# A nanobody against a Rieske iron-sulfur subunit

The surface this nanobody covers is a patch of strands and loops, where exposed backbone runs between hydrophobic and acidic side chains. It belongs to the Rieske iron-sulfur subunit of the cytochrome bc1 complex from Nocardioidaceae. All structures and changes in binding described here are computed, and none has been checked by measurement.

Target sequence: MPAKATRRTVLRGALLTGAVMPVLAACGAEDDTSSPSGESTAGGEVIASTDDVPEGGGLIVEDSEVVITQPKAGTFLGFTSICTHQGCQVAEVADGSINCNCHGSKFSIQDGSVVSGPATAPLAEAPLVVSDKEIILA

Starting nanobody: QVQLQESGGGLVQAGGSLRLSCAASGSDFSNKAMGWYRQAPGKQREFVAISYRERTNYAGSVKGRFTISRDNAKNTVYLQMNSLEPEDTAVYYCNVYIRFEYYWGQGTQVTVSA

In silico complex, binder last:
């Protein structure tokens, strides 16, 4: 029973017999060790390499909740990867937009503005520091 | 419009300390990322430290020795530099990040003698 899961809803099917078993109040199972791949540094450390961000595209850094875009060569921009509609993580960067798969919202790689809804607010900026080939979340 | 004025540079012996200040004007910068970069002779400008909201980030070469802080009421960002080494000799530039662009000060010279 992972504590970070918001699935407090008990499935009625297979767990009916669990009515006898005490509910284990296990919390925090995924709190600190859901193998955060890509988290290379924390508190002023590198979150990505410039080599990993496609020109005209972008890279989603899930552990930092940031999407990094490169709208033109050498220009790197950061945005929250949390969709402004209902808080889903964006899923891809394709064809000049940052795409959320939950309800189909799309955001511009150039400024985070809404390209198509249902979201109505742009993605917030996430200022970056680029040093050599390293990208650091400000 | 946006203006950044660095101060506090100078000559110091290795192991010493300096505190740089950067006064910003032309806007309210309390919710903007502000930071420090440096450029040694013959080298590219490199990141030193940045402050944004409740976060601070440092280049690995200065982490533990340098501390960035800010006074939002004065639109001022500081760099406390301790345990200075000759390799820290550079022109130090203040910057602010506004609407996907960086704005720079004119720089202040820091020289660390052996």
């Amino acid at each position: 029973m992972p504590a970070k899961a918001t699935r407090r809803t008990v499935l009625r099917g297979a767990l009916l017999t669990g009515a006898v078993m005490p509910v284990l109040a296990a919390c925090g199972a995924e709190d600190d060790t859901s193998s955060p791949s890509g988290e290379s540094t924390a508190g002023g450390e590198v979150i990505a390499s410039t080599d990993d961000v496609p020109e005209g595209g972008g890279l989603i850094v899930e552990d930092s909740e940031v999407v990094i875009t490169q709208p033109k060569a050498g220009t790197f921009l950061g945005f929250t990867s949390i969709c402004t509609h209902q808080g889903c993580q964006v899923a891809e960067v394709a064809d000049g937009s940052i795409n959320c798969n939950c309800h189909g919202s799309k955001f511009s790689i150039q400024d985070g503005s809404v390209v198509s809804g249902p979201a109505t607010a742009p993605l917030a900026e996430a200022p970056l520091v680029v040093s050599d080939k390293e990208i650091i979340l400000a | 419009q946006v203006q950044l004025q660095e101060s506090g540079g100078g000559l110091v012996q290795a192991g010493g300390s300096l505190r740089l200040s950067c006064a910003a004007s032309g806007s309210d910068f309390s919710n903007k990322a502000m930071g420090w970069y440096r450029q040694a002779p013959g080298k590219q400008r490199e990141f030193v430290a940045i402050s944004y909201r409740e976060r601070t980030n440092y280049a690995g070469s200065v982490k533990g020795r340098f501390t960035i802080s800010r006074d939002n009421a004065k639109n001022t960002v500081y760099l406390q530099m301790n345990s200075l080494e000759p390799e820290d000799t550079a022109v130090y530039y203040c910057n602010v990040y506004i609407r996907f662009e960086y704005y720079w000060g004119q720089g202040t010279q820091v020289t660390v003698s052996a």

Numbering runs sequentially along each chain and follows no antibody scheme. At the start, binder Ala33, Tyr52 and Tyr97 gather around target Pro127, while binder Phe47 and Ile50 cover target Val129. Binder Phe100 lies against target Leu77, Phe79, Asp111 and Glu125, and binder Arg55, Asn57 and Tyr102 hydrogen-bond to the target's backbone.

Each step makes substitutions in the parent sequence, meaning the best design so far, and is compared with it. Substitutions are always in the binder, mostly in its binding loops, CDR1, CDR2 and CDR3.

## Step 1

Q: What do Arg99Lys and Tyr102Phe do in CDR3?

A: The pair is predicted to bind better and becomes the parent sequence. Lys99 only grazes target Glu125, as the arginine does. Phe102 gives up the tyrosine's hydrogen bond to the backbone of target Leu128, and binder Asn57 loses one to target Gly44. These contacts do not explain the gain, and neither substitution can be credited alone.

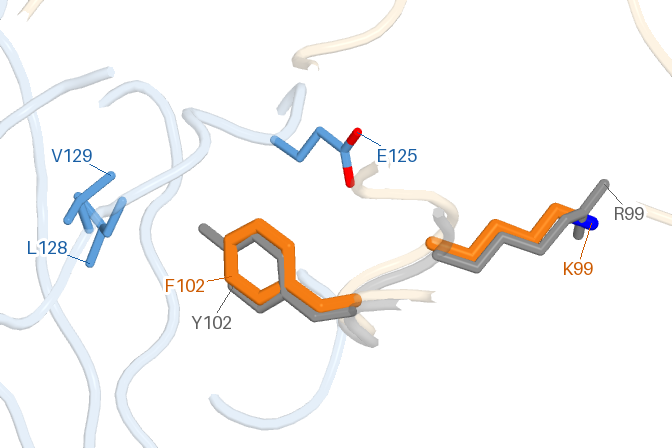
Arg99Lys and Tyr102Phe near target Glu125, Leu128 and Val129, with old side chains gray, new ones orange and target residues blue. Here and below, any dashes link polar atoms that lie close in one sampled model; only those that persist from model to model count as bonds in the text.

## Step 2

Q: How does Arg55Met fare in CDR2?

A: It is predicted to bind far worse and is dropped. Arg55 hydrogen-bonds to the backbone of target Ala138, whereas the variant has no reliable placement on the target. Methionine is long but uncharged and cannot donate a side-chain hydrogen bond, so the polar tip of arginine probably matters.

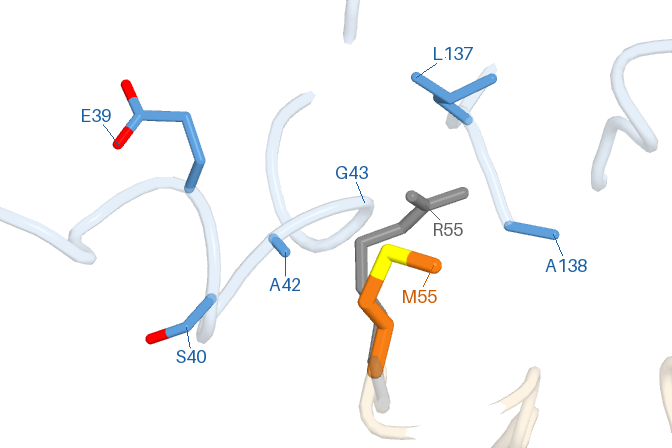
Arg55Met overlaid on the parent's pose, near target Glu39, Leu137 and Ala138.

## Step 3

Q: What follows from Tyr52Trp with Arg55Lys, both in CDR2?

A: Predicted binding is about the same, so the parent sequence stays. The pose, however, is different. Tyr52 touches target Pro127 and Ala138, while the larger Trp52 spreads over target Val66, Thr80 and Ala124 through Pro127 and hydrogen-bonds to the Glu125 backbone. Lys55 forms a salt bridge with target Glu65 in place of the arginine's bond to Ala138. The new contacts may simply offset those given up.

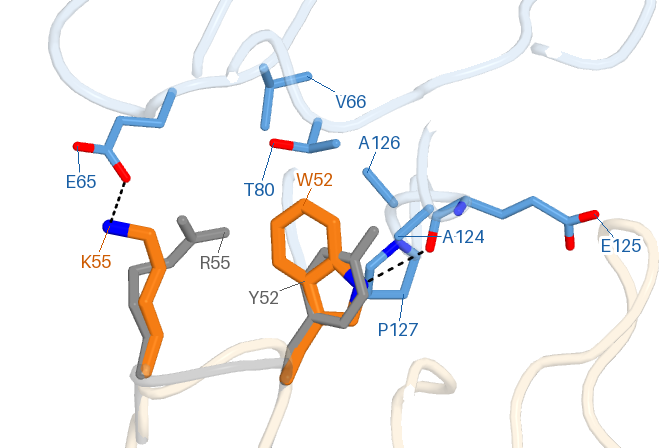
Tyr52Trp and Arg55Lys near target Glu65, Val66, Glu125 and Pro127, with the old binder overlaid on the new pose.

## Step 4

Q: And if Arg55Lys is paired with Asn57Leu, also in CDR2?

A: This variant is predicted to bind much worse and is set aside. In the parent, Arg55 bonds to the backbone of target Ala138, and Asn57 bonds to that of Leu137 while touching Gly44 and Ile136. No dependable pose emerges with both replaced, perhaps because two neighboring anchors are disturbed at once.

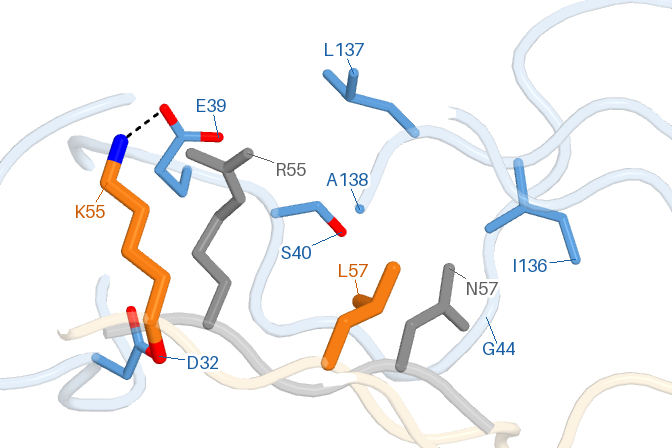
Arg55Lys and Asn57Leu near target Gly44, Ile136, Leu137 and Ala138.

## Step 5

Q: What is the effect of Phe100Thr and Phe102Met in CDR3?

A: The design is predicted to bind far worse, and the parent sequence stands. Phe100 rests against target Leu77, Phe79, Asp111 and Glu125, while Phe102 only brushes target Leu128. The variant cannot be placed with confidence. Shrinking the broad ring at 100 to a small polar side chain is the likelier cause, although it is not tested separately.

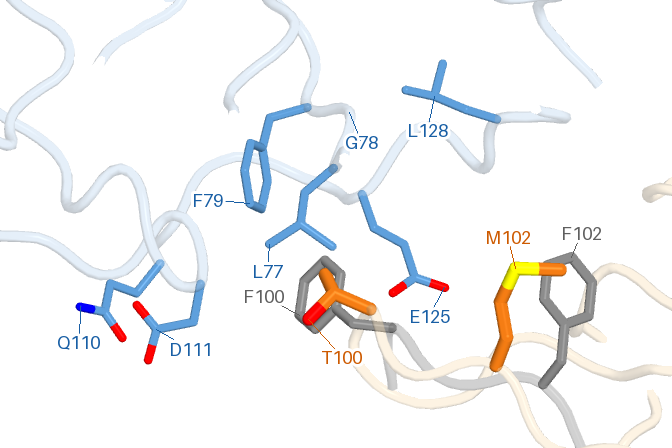
Phe100Thr and Phe102Met near target Leu77, Phe79, Asp111, Glu125 and Leu128.

## Step 6

Q: How do Arg55Tyr in CDR2 and Tyr97Ile in CDR3 work together?

A: They are predicted to bind far worse than the parent and are not kept. Arg55 holds the backbone of target Ala138, and Tyr97 lies against target Glu125 and Pro127, but the variant's pose is uncertain. Aromatic rings stack well on proline, which branched isoleucine cannot mimic. Either that change or the loss of arginine could be responsible.

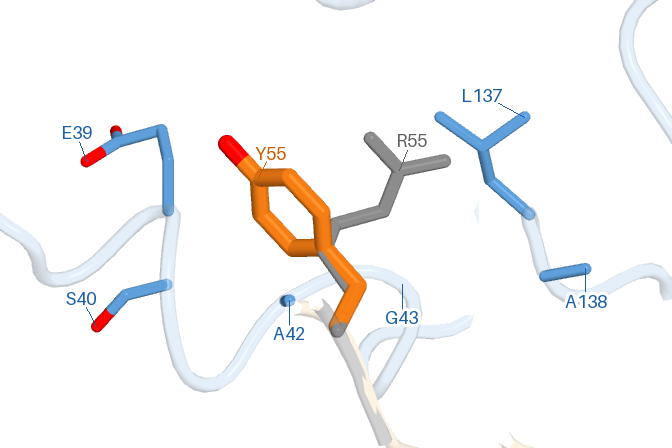
Arg55Tyr overlaid on the parent's pose, near target Glu39, Leu137 and Ala138.

## Step 7

Q: What does Phe29Leu do in CDR1?

A: Predicted binding is essentially unchanged, and Phe29 stays. Neither side chain makes lasting contact with the target, so exchanging one hydrophobic residue for another here probably goes unnoticed at the interface.

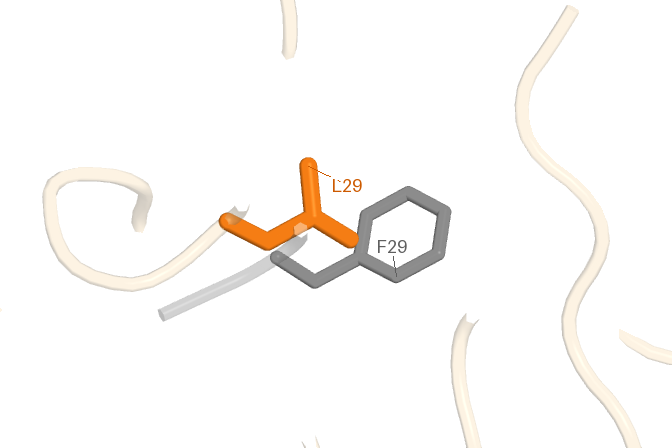
Phe29Leu, with no target residue near enough to be drawn.

## Step 8

Q: What comes of Ile50Val in CDR2?

A: The variant is predicted to bind about as well as the parent and is not adopted. Valine, one carbon smaller, touches the same target residues, Val129 and Ala138, though the pose shifts. Either branched hydrophobic side chain seems to suit this nonpolar spot.

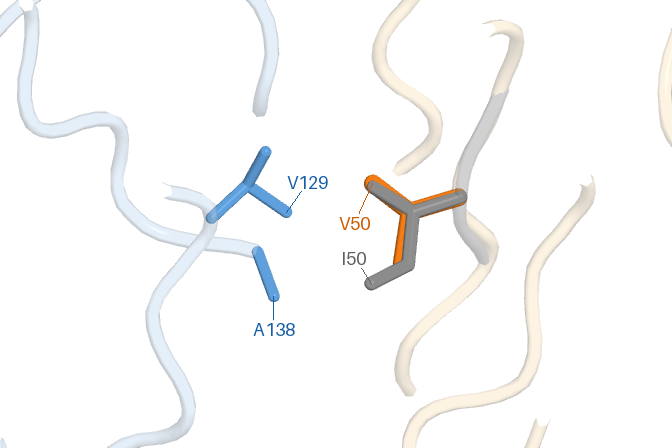
Ile50Val near target Val129 and Ala138, with the old binder overlaid on the new pose.

## Step 9

Q: How does Asn57Leu fare by itself?

A: It is predicted to bind far worse and is discarded. Asn57 sits against target Gly44 and Ile136 and hydrogen-bonds to the Leu137 backbone, while the leucine variant finds no trustworthy pose. Leucine is similar in size but lacks the amide, suggesting that the parent's pose depends on this bond.

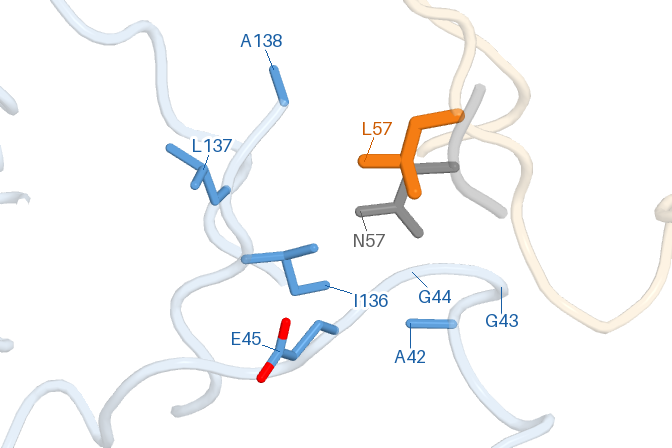
Asn57Leu near target Gly44, Ile136 and Leu137.

## Step 10

Q: What happens with Tyr52Ile in CDR2 and Lys99Arg in CDR3?

A: Much worse binding is predicted, so neither is carried forward. Tyr52 covers target Pro127 and Ala138, Lys99 just skims target Glu125, and the variant has no convincing position. Since Arg99 merely restores the starting residue, suspicion falls mainly on losing the ring at 52.

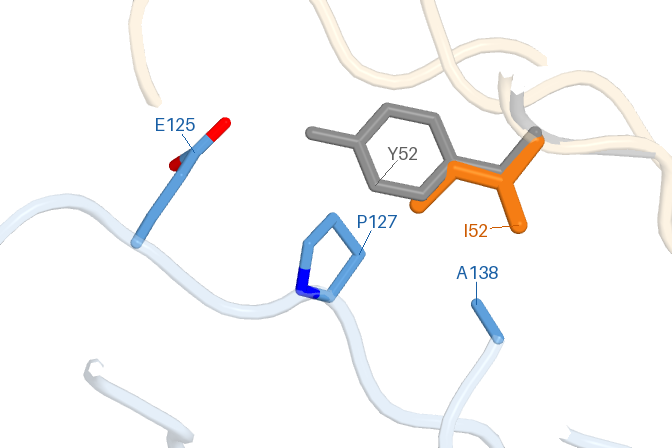
Tyr52Ile overlaid on the parent's pose, near target Glu125, Pro127 and Ala138.

## Step 11

Q: What if Arg55Tyr is combined with Tyr97Leu?

A: This pair is predicted to bind far worse, leaving the parent sequence in place. As in step 6, the arginine that bonds to target Ala138 and the ring against target Glu125 and Pro127 are both replaced, and the pose is unresolved. Because both steps include Tyr55, neither shows what position 97 tolerates alone.

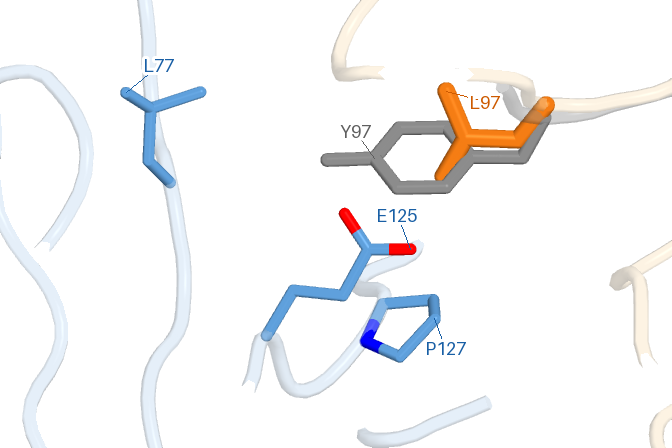
Tyr97Leu overlaid on the parent's pose, near target Leu77, Glu125 and Pro127.

## Step 12

Q: What does Arg55Lys do on its own?

A: The variant is predicted to bind far worse and is rejected. Lysine keeps the positive charge, yet no reliable pose replaces the one in which Arg55 bonds to target Ala138. Arginine's reach and flat, hydrogen-bonding tip appear to matter here. Lysine is tolerated in step 3, but alongside Trp52 and in another pose.

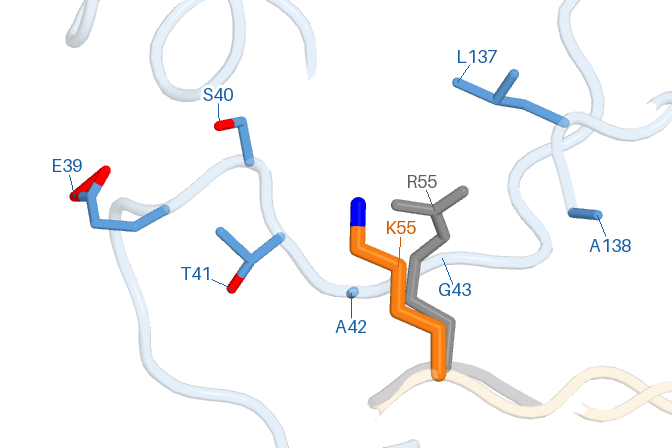
Arg55Lys near target Glu39, Leu137 and Ala138.

## Step 13

Q: How do Tyr52His and Asn57Asp affect CDR2?

A: Together they are predicted to bind much worse, and the parent remains. The parent's contacts, Tyr52 with target Pro127 and Ala138 and Asn57 with the target's Leu137 backbone, give way to an uncertain pose. Histidine offers a smaller ring, and aspartate brings negative charge, without a hydrogen-bond donor, toward an acidic surface. Either could contribute.

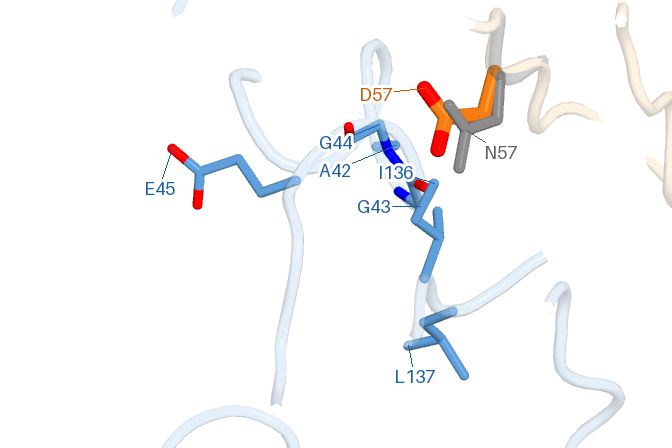
Asn57Asp overlaid on the parent's pose, near target Gly44, Glu45, Ile136 and Leu137.

## Step 14

Q: What results from Ile50Val together with Tyr52Trp?

A: This design is predicted to bind far better and becomes the parent sequence. It adopts a different pose, in which Val50 keeps contact with target Ala138 but leaves Val129. Where Tyr52 meets only target Pro127 and Ala138, Trp52 spans Val66, Phe79, Thr80 and Ala124 through Pro127, and hydrogen-bonds to the Glu125 backbone.

Tryptophan's broad ring and its NH donor seem well matched to this mixture of side chains and backbone. Still, Val50 alone changes little in step 8, as does Trp52 with Lys55 in step 3. Trp52 is never tried alone, so the gain belongs to the pair.

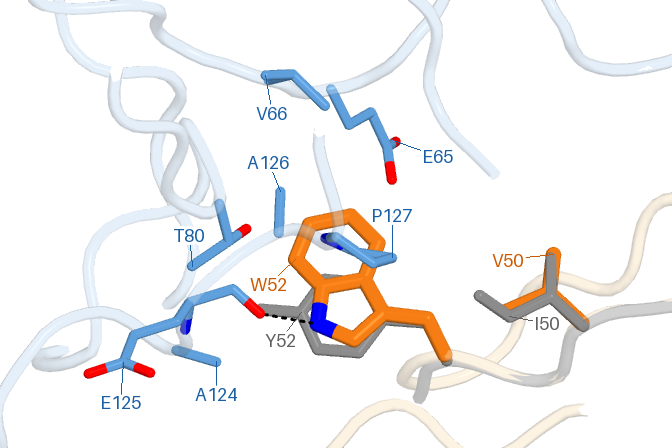
Ile50Val and Tyr52Trp near target Val66, Thr80, Glu125 and Pro127, with the old binder overlaid on the new pose.

## Step 15

Q: What does Asn57Leu do in this parent sequence?

A: It is predicted to bind better and is carried forward. In the new pose, Asn57 has only glancing contact with target Gly43, Gly44, Glu45 and Leu137. Leu57 settles against Leu137, and binder Arg55 gains a hydrogen bond to the backbone of target Ser64. The contrast with step 9 probably arises because the asparagine no longer has a backbone bond to lose, leaving a hydrophobic contact more useful.

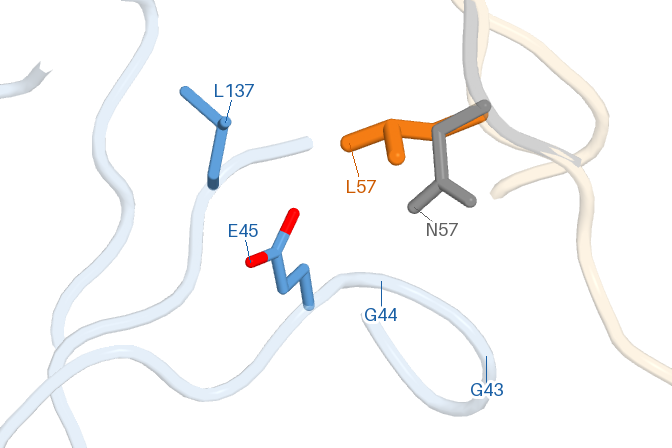
Asn57Leu near target Gly43, Gly44, Glu45 and Leu137.

## Step 16

Q: What about Phe29Leu in CDR1 with Ile98Glu in CDR3?

A: The prediction shows no appreciable change in binding, and the parent is retained. Position 29 again makes no persistent contact with the target. Both Ile98 and Glu98 only graze target Glu125, perhaps too lightly for the like charges to matter.

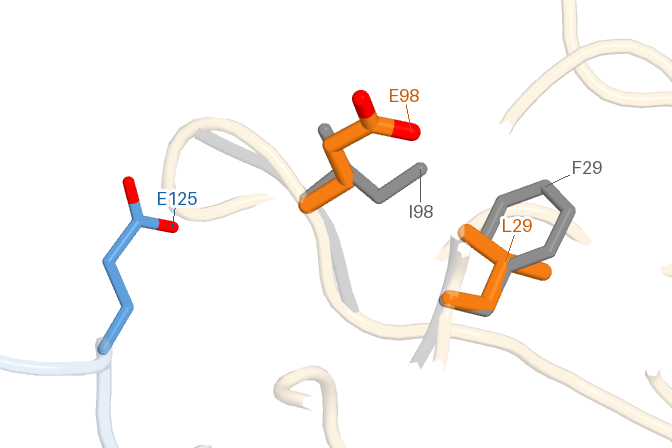
Phe29Leu and Ile98Glu with target Glu125, the old binder overlaid on the new pose.

## Step 17

Q: How do Leu57Tyr in CDR2 and Tyr97Arg in CDR3 fare?

A: The pair is predicted to bind far worse and is not kept. Leu57 rests on target Leu137 and Tyr97 on target Ala126 and Pro127, whereas the variant has no dependable pose. Tyrosine may be too bulky at 57, or charged arginine may suit the alanine and proline poorly. The two effects cannot be separated.

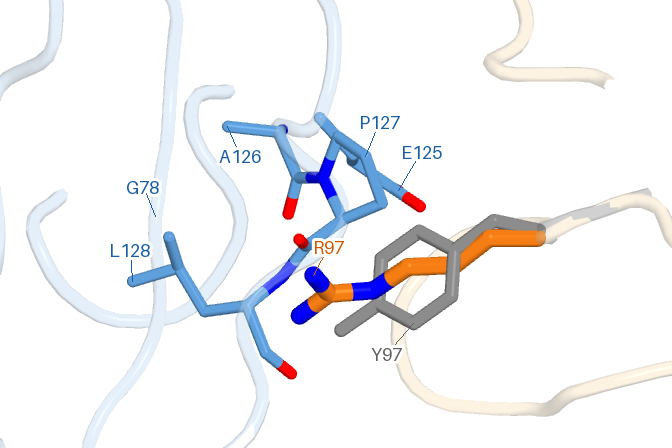
Tyr97Arg overlaid on the parent's pose, near target Glu125, Ala126 and Pro127.

## The final design

The best design comes from step 15 and carries Ile50Val, Tyr52Trp, Asn57Leu, Arg99Lys and Tyr102Phe. It is predicted to bind far better than the starting nanobody, with a confidently modelled interface.

Final sequence: QVQLQESGGGLVQAGGSLRLSCAASGSDFSNKAMGWYRQAPGKQREFVAVSWRERTLYAGSVKGRFTISRDNAKNTVYLQMNSLEPEDTAVYYCNVYIKFEFYWGQGTQVTVSA

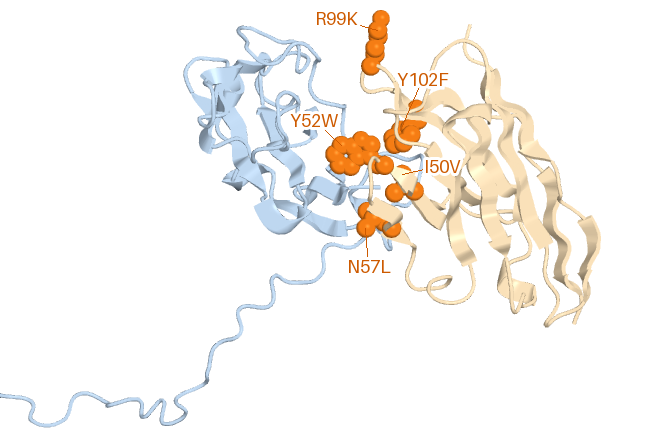
The whole final complex, with the target pale blue, the binder pale orange and side chains that differ from the start as orange spheres.

## What this target wants from a binder

The predictions favor aromatic side chains around the target stretch from Glu125 to Pro127. Binder Trp52, paired with Val50, covers this stretch, bonds to its backbone and reaches target Val66, Phe79, Thr80 and Leu137. Binder Tyr97 and Phe102 also meet Pro127, while Phe100 covers target Leu77 and Phe79.

Beside these, the final pose favors modest hydrophobic residues: binder Val50 on target Ala138 and Leu57 on target Leu137. Arginines serve the polar rim, with binder Arg55 engaging target Glu45 and Ser64, and Arg53 bonding to target Thr80. The binder's framework joins in, as Arg45 forms a salt bridge with target Glu39 and both Arg45 and Phe47 make backbone hydrogen bonds to target Ser40.

The predictions discourage replacing Arg55 or removing the large rings at binder positions 52, 97 and 100, although the evidence on the rings comes only from paired substitutions. Positions 29 and 98 tolerate the changes tried. Position 57 depends on the pose, favoring asparagine while it can bond to the target's backbone and leucine once that bond is gone.